Minibinder design against transcription elongation factor GreAB

The target is transcription elongation factor GreAB from Thermodesulfobacteriota, possibly a single domain of it.

Target sequence: MDKNKLIQLIIERLESDLELSMSAAKIAHEASTNDETQPDNKYDTLSLESSYIAQGHANRAQQLRRSIDNYKNLFVRDFSNQQHVAMTALVGIEYEDETTRQLFIGPDSGGLKVFFDQYEIFVVTMESPLCKALLGKQLGDIITLGRENDQEFEIVSIY

Starting binder sequence: SFKELMRDNIEFEIKKTQSQLAETAGKASSTSSKKKKDAYKAQMIALKLLIKEYEAQLRALDQ

This is the structural model for those sequences.
């Protein structure tokens, strides 16, 4: 399993989102610099709101830059002799019906989904209840989680 | 189910972001500086955008 390829796919997805945010900021900025708005409450409000929207998209773009930097600087651990889930682990979980899912323990961007080696890989973050339940666990551990403890699965791989 | 597990995970991120939005709104209402108030309003929009991104992820789970 080449986790560096996985991390590069995550970075590429974040870079795509960054481009969208930067484009949206440019569009909103151009709208906010149009001084020919009509003098009524509707257009005055729209012009002011466009100014805040441009800065909002720029702020979101900056959040994405920080996430990209976090992933670029991420130290990828080798779990071949470490059997406990920690940051940068790629964790395989198996349900009772033998369906399996892959989870990557990342520093941010929880909820992100990427396709790697024909698997869907979901990013989960250290703060989330799912990740808190996984941290420190070993191969073969059974996890119970979810509303009314109705989620039960086994850790079947740690890479 | 895994969909339910991922739904709970994304809802956690939304709740966390809503708390950040509420904190930012409080700062915007309590500052007398126009420059700071405008910055907080712009940050509130960034947080609302992030919530919309998470909401889109929730909808994608149902597909």
């Amino acid at each position: 399993m080449d986790k560096n390829k996985l991390i590069q796919l995550i970075i590429e997805r974040l870079e795509s989102d960054l481009e969208l945010s930067m484009s949206a900021a440019k569009i909103a900025h151009e709208a906010s610099t149009n001084d020919e708005t009509q003098p009524d409450n509707k257009y005055d409000t729209l012009s002011l709101e466009s100014s805040y929207i441009a800065q909002g998209h720029a702020n979101r773009a900056q959040q994405l830059r920080r996430s990209i930097d976090n992933y670029k600087n991420l130290f990828v651990r080798d779990f071949s002799n470490q059997q406990h889930v920690a940051m940068t682990a790629l964790v395989g979980i198996e349900y009772e019906d033998e369906t399996t899912r892959q989870l990557f323990i990342g520093p941010d961007s929880g909820g992100l989904k990427v396709f790697f080696d024909q698997y869907e890989i979901f990013v989960v973050t250290m703060e989330s209840p799912l990740c808190k339940a996984l941290l420190g666990k070993q191969l073969g551990d059974i996890i119970t989680l979810g509303r009314e403890n109705d989620q039960e699965f086994e850790i079947v791989s740690i890479y | 189910s895994f969909k339910e597990l991922m739904r709970d995970n994304i809802e956690f991120e939304i709740k966390k972001t809503q708390s950040q939005l509420a904190e930012t709104a409080g700062k915007a209402s309590s500052t007398s500086s126009k420059k700071k108030k405008d910055a907080y309003k712009a940050q509130m929009i960034a947080l609302k955008l992030l919530i919309k991104e998470y909401e889109a992820q929730l909808r994608a789970l149902d597909q």

All structures and binding outcomes described here are computational predictions, and none has been measured.

The first round tries L49M in the binder's second helix, where Leu49 rests against the target's His57. The edit comes out behind the starting design in the prediction. Methionine keeps His57 and also reaches the target's Gly56, so touching more of the target is not enough. Its flexibility may make it a less settled partner for this surface. The starting design remains the template, the best design so far and the base for each new edit.

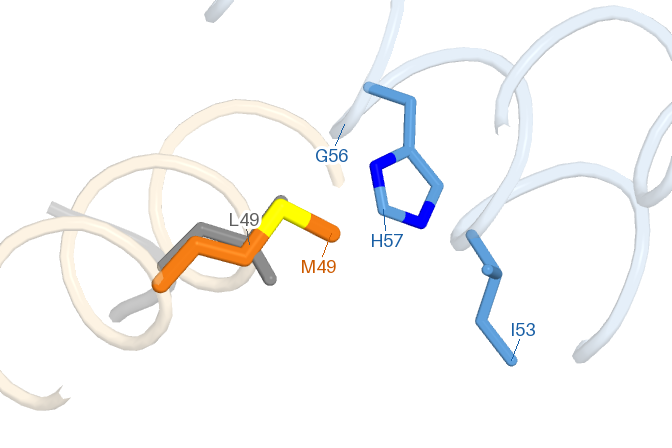
L49M beside the target's Ile53, Gly56 and His57, with the old side chain in gray, the new one in orange and target residues in blue. Only one of the repeated predictions is pictured each time, with dashes for its possible hydrogen bonds; the text counts only contacts that most of the models share.

M6A shortens a side chain in the first helix that lies against the target's Phe122. Predicted binding is about the same, and the edit is set aside. Alanine still meets Phe122, and the binder's Asn9 and Ile10 now join it there, which may make up for the missing bulk.

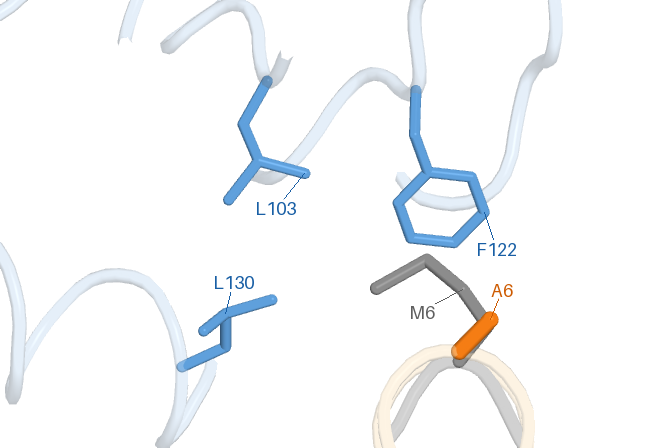
M6A with the target's Leu103, Phe122 and Leu130.

F12W enlarges the first-helix ring that covers the target's Glu127, Ser128 and Pro129. This is predicted to boost binding, and Trp12 enters the template. It touches the same residues, while the binder's Asn9 loses a hydrogen bond to Ser128. Aromatic faces stack well against proline, and the broader indole probably covers this stretch more fully.

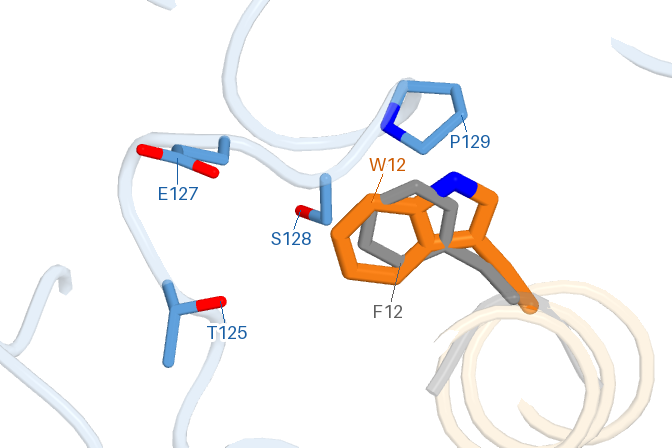
F12W with the target's Thr125, Glu127, Ser128 and Pro129.

The next round makes I45Y in the second helix, where Ile45 contacts the target's Tyr52, Ile53 and Gly56. The variant comes out ahead in the prediction and becomes the template. Tyr45 lies over Ile53, Gly56 and His57, and the bond from the binder's Asn9 to Ser128 returns. Glycine leaves an open spot on the target helix, which a flat ring may cover better than a branched side chain.

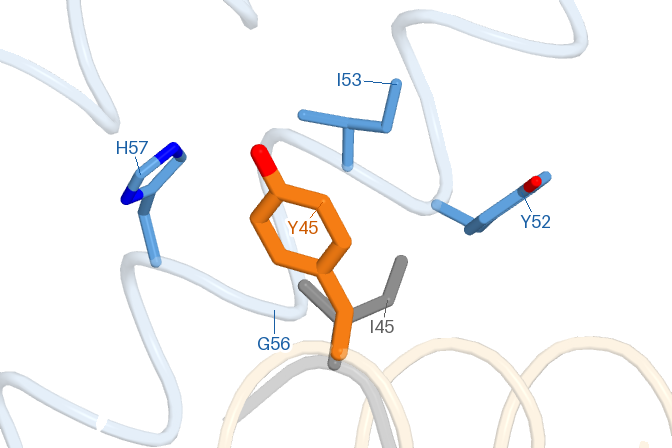
I45Y with the target's Tyr52, Ile53, Gly56 and His57.

A42S adds a hydroxyl to Ala42, which faces the target's Gln55 from the second helix. The edit is predicted to diminish binding and is dropped. Ser42 still touches Gln55 but gains no hydrogen bond. Elsewhere, the binder's Asp8 and Glu11 form salt bridges with the target's Arg147, and Met6 loses the target's Leu103. A close fit at position 42 may leave little tolerance for an added group, especially an unpaired polar one.

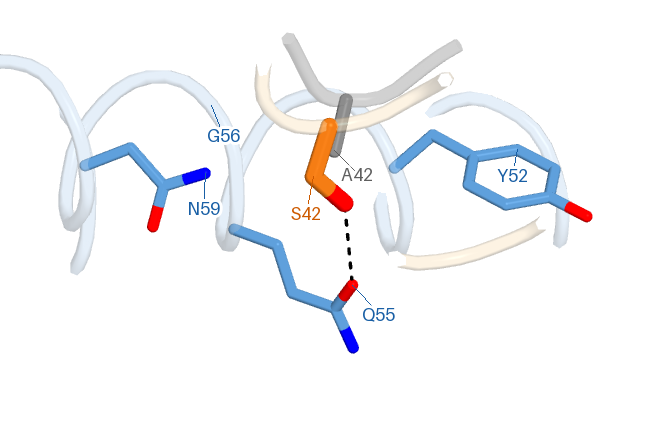
A42S with the target's Tyr52, Gln55, Gly56 and Asn59.

K15D reverses the charge of a first-helix residue that has no consistent contact with the target. The prediction is essentially level, so the template keeps lysine. Asp15 finds no steady partner either, which probably explains the indifference. The binder's Glu11 gains a salt bridge to the target's Arg147, while Asn9 loses its bond to Ser128.

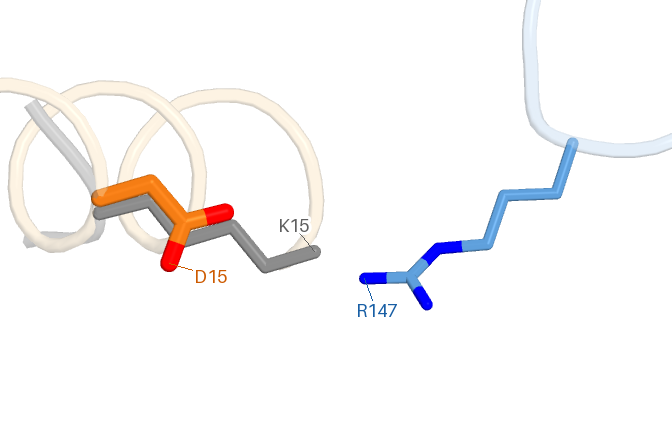
K15D with the target's Arg147.

W12L puts a branched aliphatic side chain in place of the indole over the target's Glu127, Ser128 and Pro129. It comes out far behind in the prediction, and Trp12 stays. The complex can no longer be modelled with confidence, so there are no reliable new contacts to describe. The order of tryptophan, then phenylalanine, then leucine suggests that this site depends on a broad aromatic face.

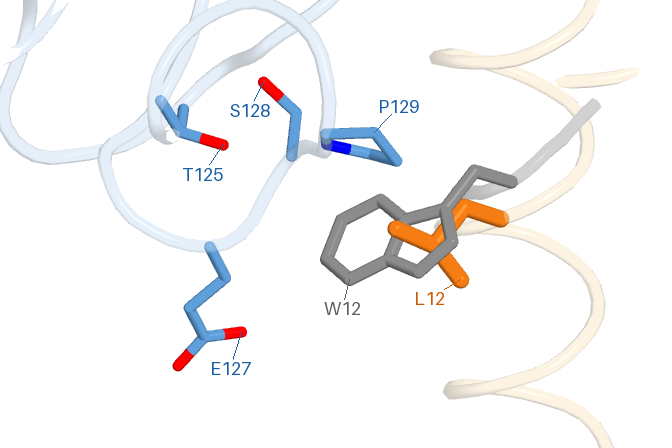
W12L with the target's Thr125, Glu127, Ser128 and Pro129.

L47Y changes a second-helix leucine that makes no lasting contact with the target. The edit is predicted to boost binding and is carried forward. Tyr47 only grazes the target's Gln63, but the binder's Gln43 gains a hydrogen bond to the target's Asn59, while the Asn9 bond to Ser128 disappears. The benefit may be indirect, through a small shift in how the helix sits, as the tyrosine's own contact explains little.

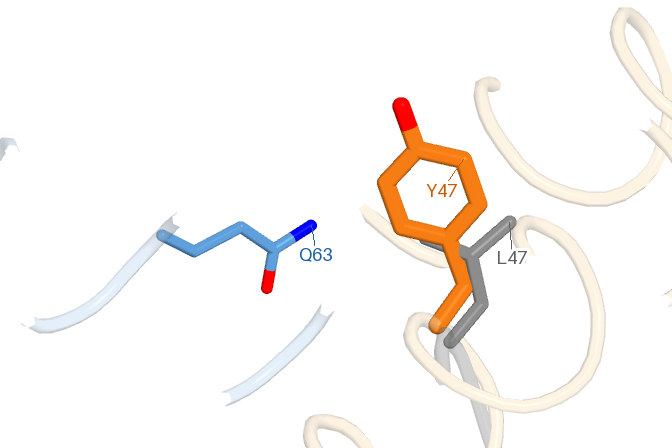
L47Y with the target's Gln63.

K41R exchanges one positive side chain for another in the second helix, where Lys41 leans on the target's Tyr52. Predicted binding holds steady, and the template is unchanged. Arg41 makes the same contact, presumably because either long side chain can lie along the ring.

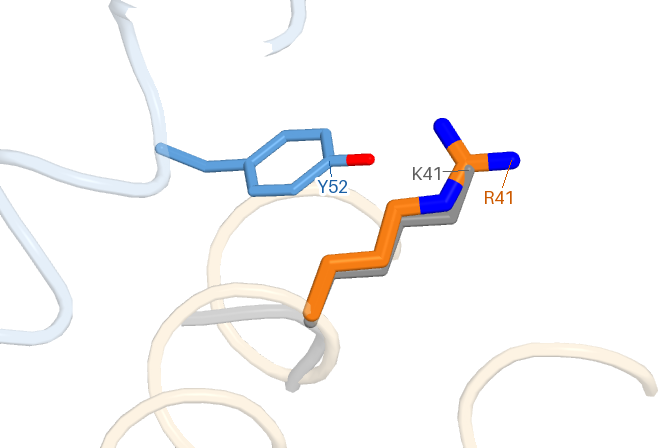
K41R with the target's Tyr52.

The following round tests Y54W, at a second-helix tyrosine that just brushes the target's Gly110. This variant falls behind in the prediction and is not kept. Trp54 presses more fully against Gly110 and also reaches Gly111. The larger ring may crowd this part of the target, although the contacts alone do not explain the loss.

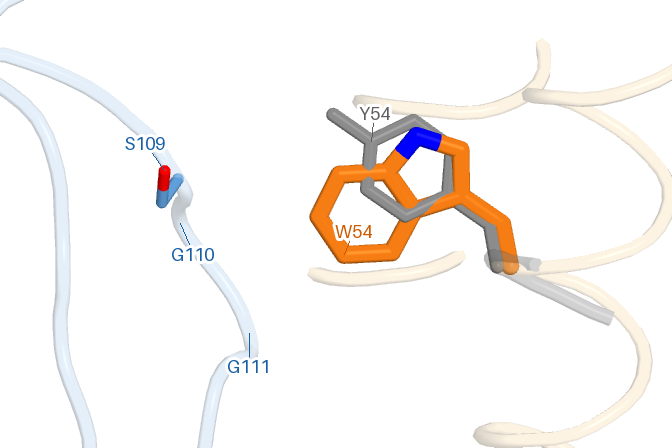
Y54W with the target's Ser109, Gly110 and Gly111.

L5F alters a first-helix leucine nestled among the target's Leu130, Gln151 and Phe153. It is predicted to diminish binding, so Leu5 is retained. Phe5 keeps Leu130 and Phe153 and trades Gln151 for Leu145, while the binder's Asn9 regains its bond to Ser128. The site is largely hydrophobic, but its shape seems to suit leucine better than a rigid ring.

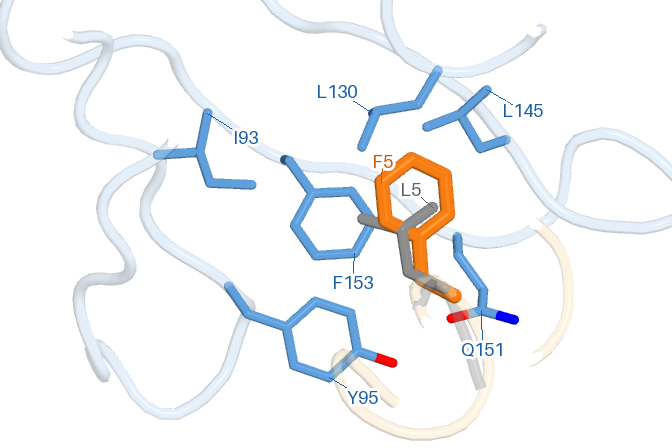
L5F with the target's Ile93, Tyr95, Leu130, Leu145, Gln151 and Phe153.

Y54F removes the hydroxyl from the binder tyrosine that skims the target's Gly110. The two designs are about even in the prediction, and tyrosine stays. Phe54 touches Gly110 just as lightly, and farther off the binder's Asp38 picks up a hydrogen bond to the target's Tyr52. The hydroxyl appears dispensable, so the setback with tryptophan more likely reflects size or shape.

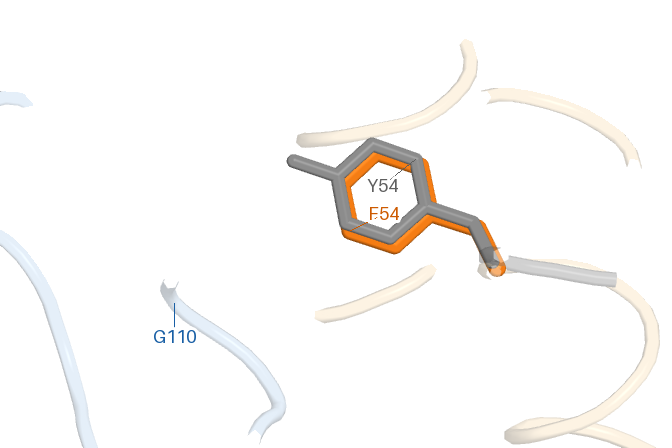
Y54F with the target's Gly110.

M6Y places a ring where the template's Met6 contacts the target's Leu103 and Phe122. This leaves predicted binding much as it was and is not adopted. Tyr6 keeps only Phe122, while the binder's Leu5 gains the target's Leu145 and Asn9 gains Leu130. With alanine also neutral, position 6 looks tolerant, perhaps because its neighbors adjust around it.

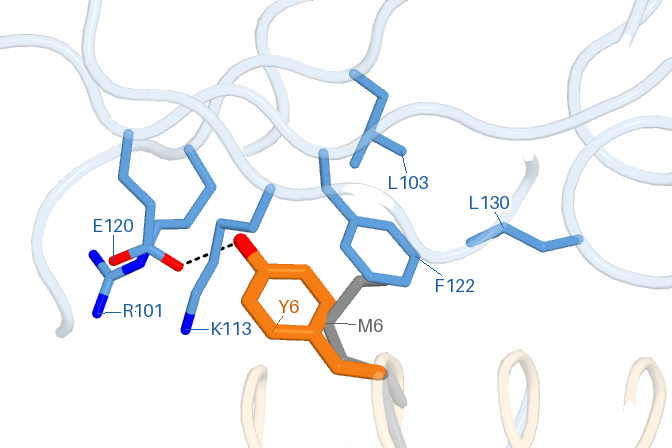
M6Y with the target's Arg101, Leu103, Phe122 and Leu130.

E4V replaces a first-helix glutamate that hydrogen bonds to the target's Gln151 but sits near the similarly charged Asp150. The prediction shows no real change, and Glu4 remains. Val4 simply rests against Gln151. Relief of the repulsion and loss of the hydrogen bond may roughly cancel.

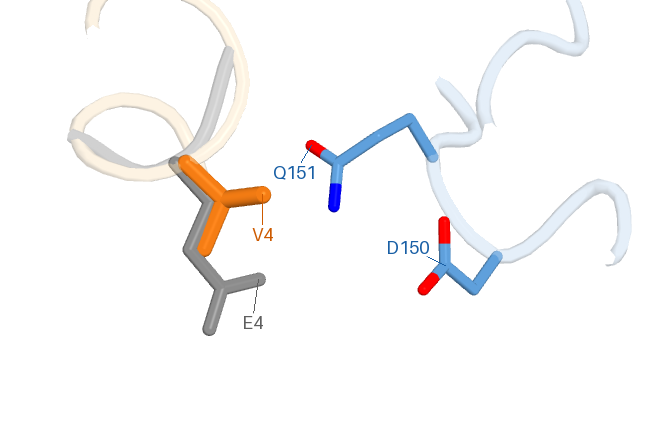
E4V with the target's Asp150 and Gln151.

A42H puts an imidazole in place of the binder methyl group facing the target's Gln55. It is predicted to diminish binding sharply and is discarded. His42 touches the target's Tyr52 as well as Gln55, but the binder's Gln43 loses its bond to Asn59 and Gln57 loses contact with Gly111. The bulky ring probably pushes the second helix out of position. Together with the serine result, this points to a tight spot that favors a small nonpolar side chain.

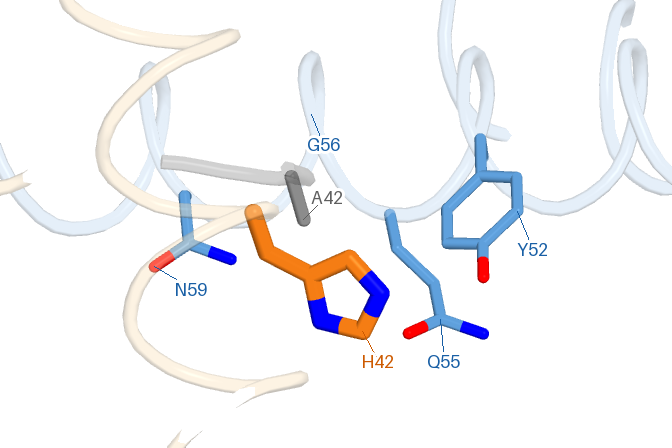
A42H with the target's Tyr52, Gln55, Gly56 and Asn59.

K16V removes a positive charge from the first helix, where the template's Lys16 makes only glancing contact with the target's Glu127. Predicted binding hardly moves, and lysine is kept. Val16 has no regular partner on the target. An exposed, loosely held charge pair often contributes little, which may be the case here.

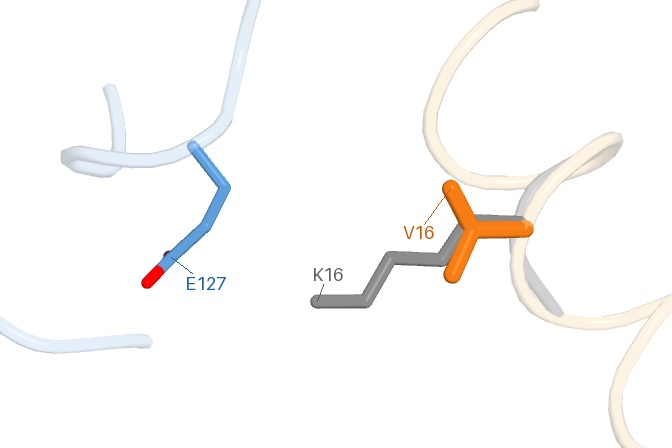
K16V with the target's Glu127.

L49F brings an aromatic ring to the binder leucine that lies against the target's His57. It comes out ahead in the prediction and joins the template. Phe49 contacts both Gly56 and His57. The binder's Tyr45 gives up those residues and forms a hydrogen bond with the target's Glu49, Asp38 bonds to Tyr52, and Ala46 loses Asn59. Methionine also reached Gly56 and His57 yet fell behind, although in an earlier template. The gain therefore probably comes from the flat, rigid ring and the accompanying shift of Tyr45.

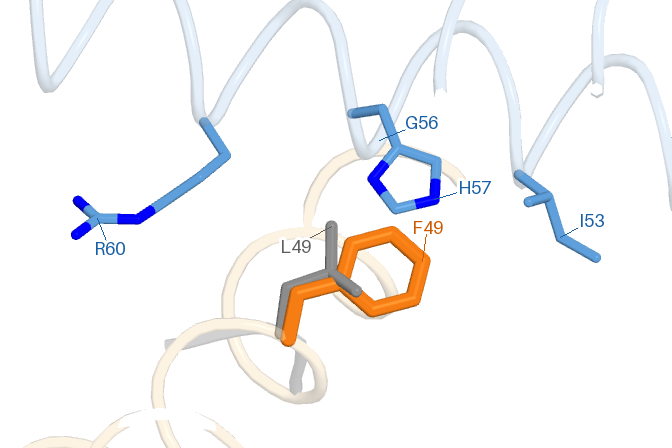
L49F with the target's Ile53, Gly56, His57 and Arg60.

The best design overall carries F12W/I45Y/L47Y/L49F. It comes out far ahead of the starting design in the prediction, and its interface is modelled with confidence.

Final binder sequence: SFKELMRDNIEWEIKKTQSQLAETAGKASSTSSKKKKDAYKAQMYAYKFLIKEYEAQLRALDQ

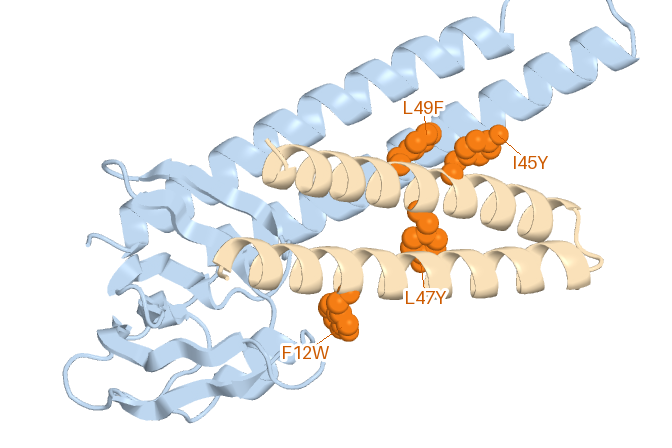
The whole final complex, with the target in pale blue, the binder in pale orange and the side chains that differ from the start as orange spheres.

On the binder's first helix, the predictions favor a large aromatic at position 12, with tryptophan the best tried, over the target's Glu127, Ser128 and Pro129. They prefer leucine at position 5, against Leu130 and Phe153. The binder's Phe2 sits among the target's Ile93, Tyr95, Arg101, Leu103 and Phe122 and looks like an anchor, but it was never varied.

On the second helix, they favor tyrosine at 45 and phenylalanine at 49, which together cover the target helix from Glu49 to His57. Alanine is preferred at 42, opposite Gln55, and tyrosine at 47 helps for less clear reasons. The salt bridge from the binder's Glu53 to the target's Arg60 appears in both the starting and final designs, though its value is untested.

The edits tried at binder positions 4, 6, 15, 16 and 41 make little predicted difference, and 54 accepts tyrosine or phenylalanine. The predictions argue most strongly against leucine at 12 and histidine at 42, and also against serine at 42, phenylalanine at 5, methionine at 49 and tryptophan at 54. Overall they favor rings laid over the target's Pro129 and along its helix around Gly56, with no added bulk where the fit already seems close.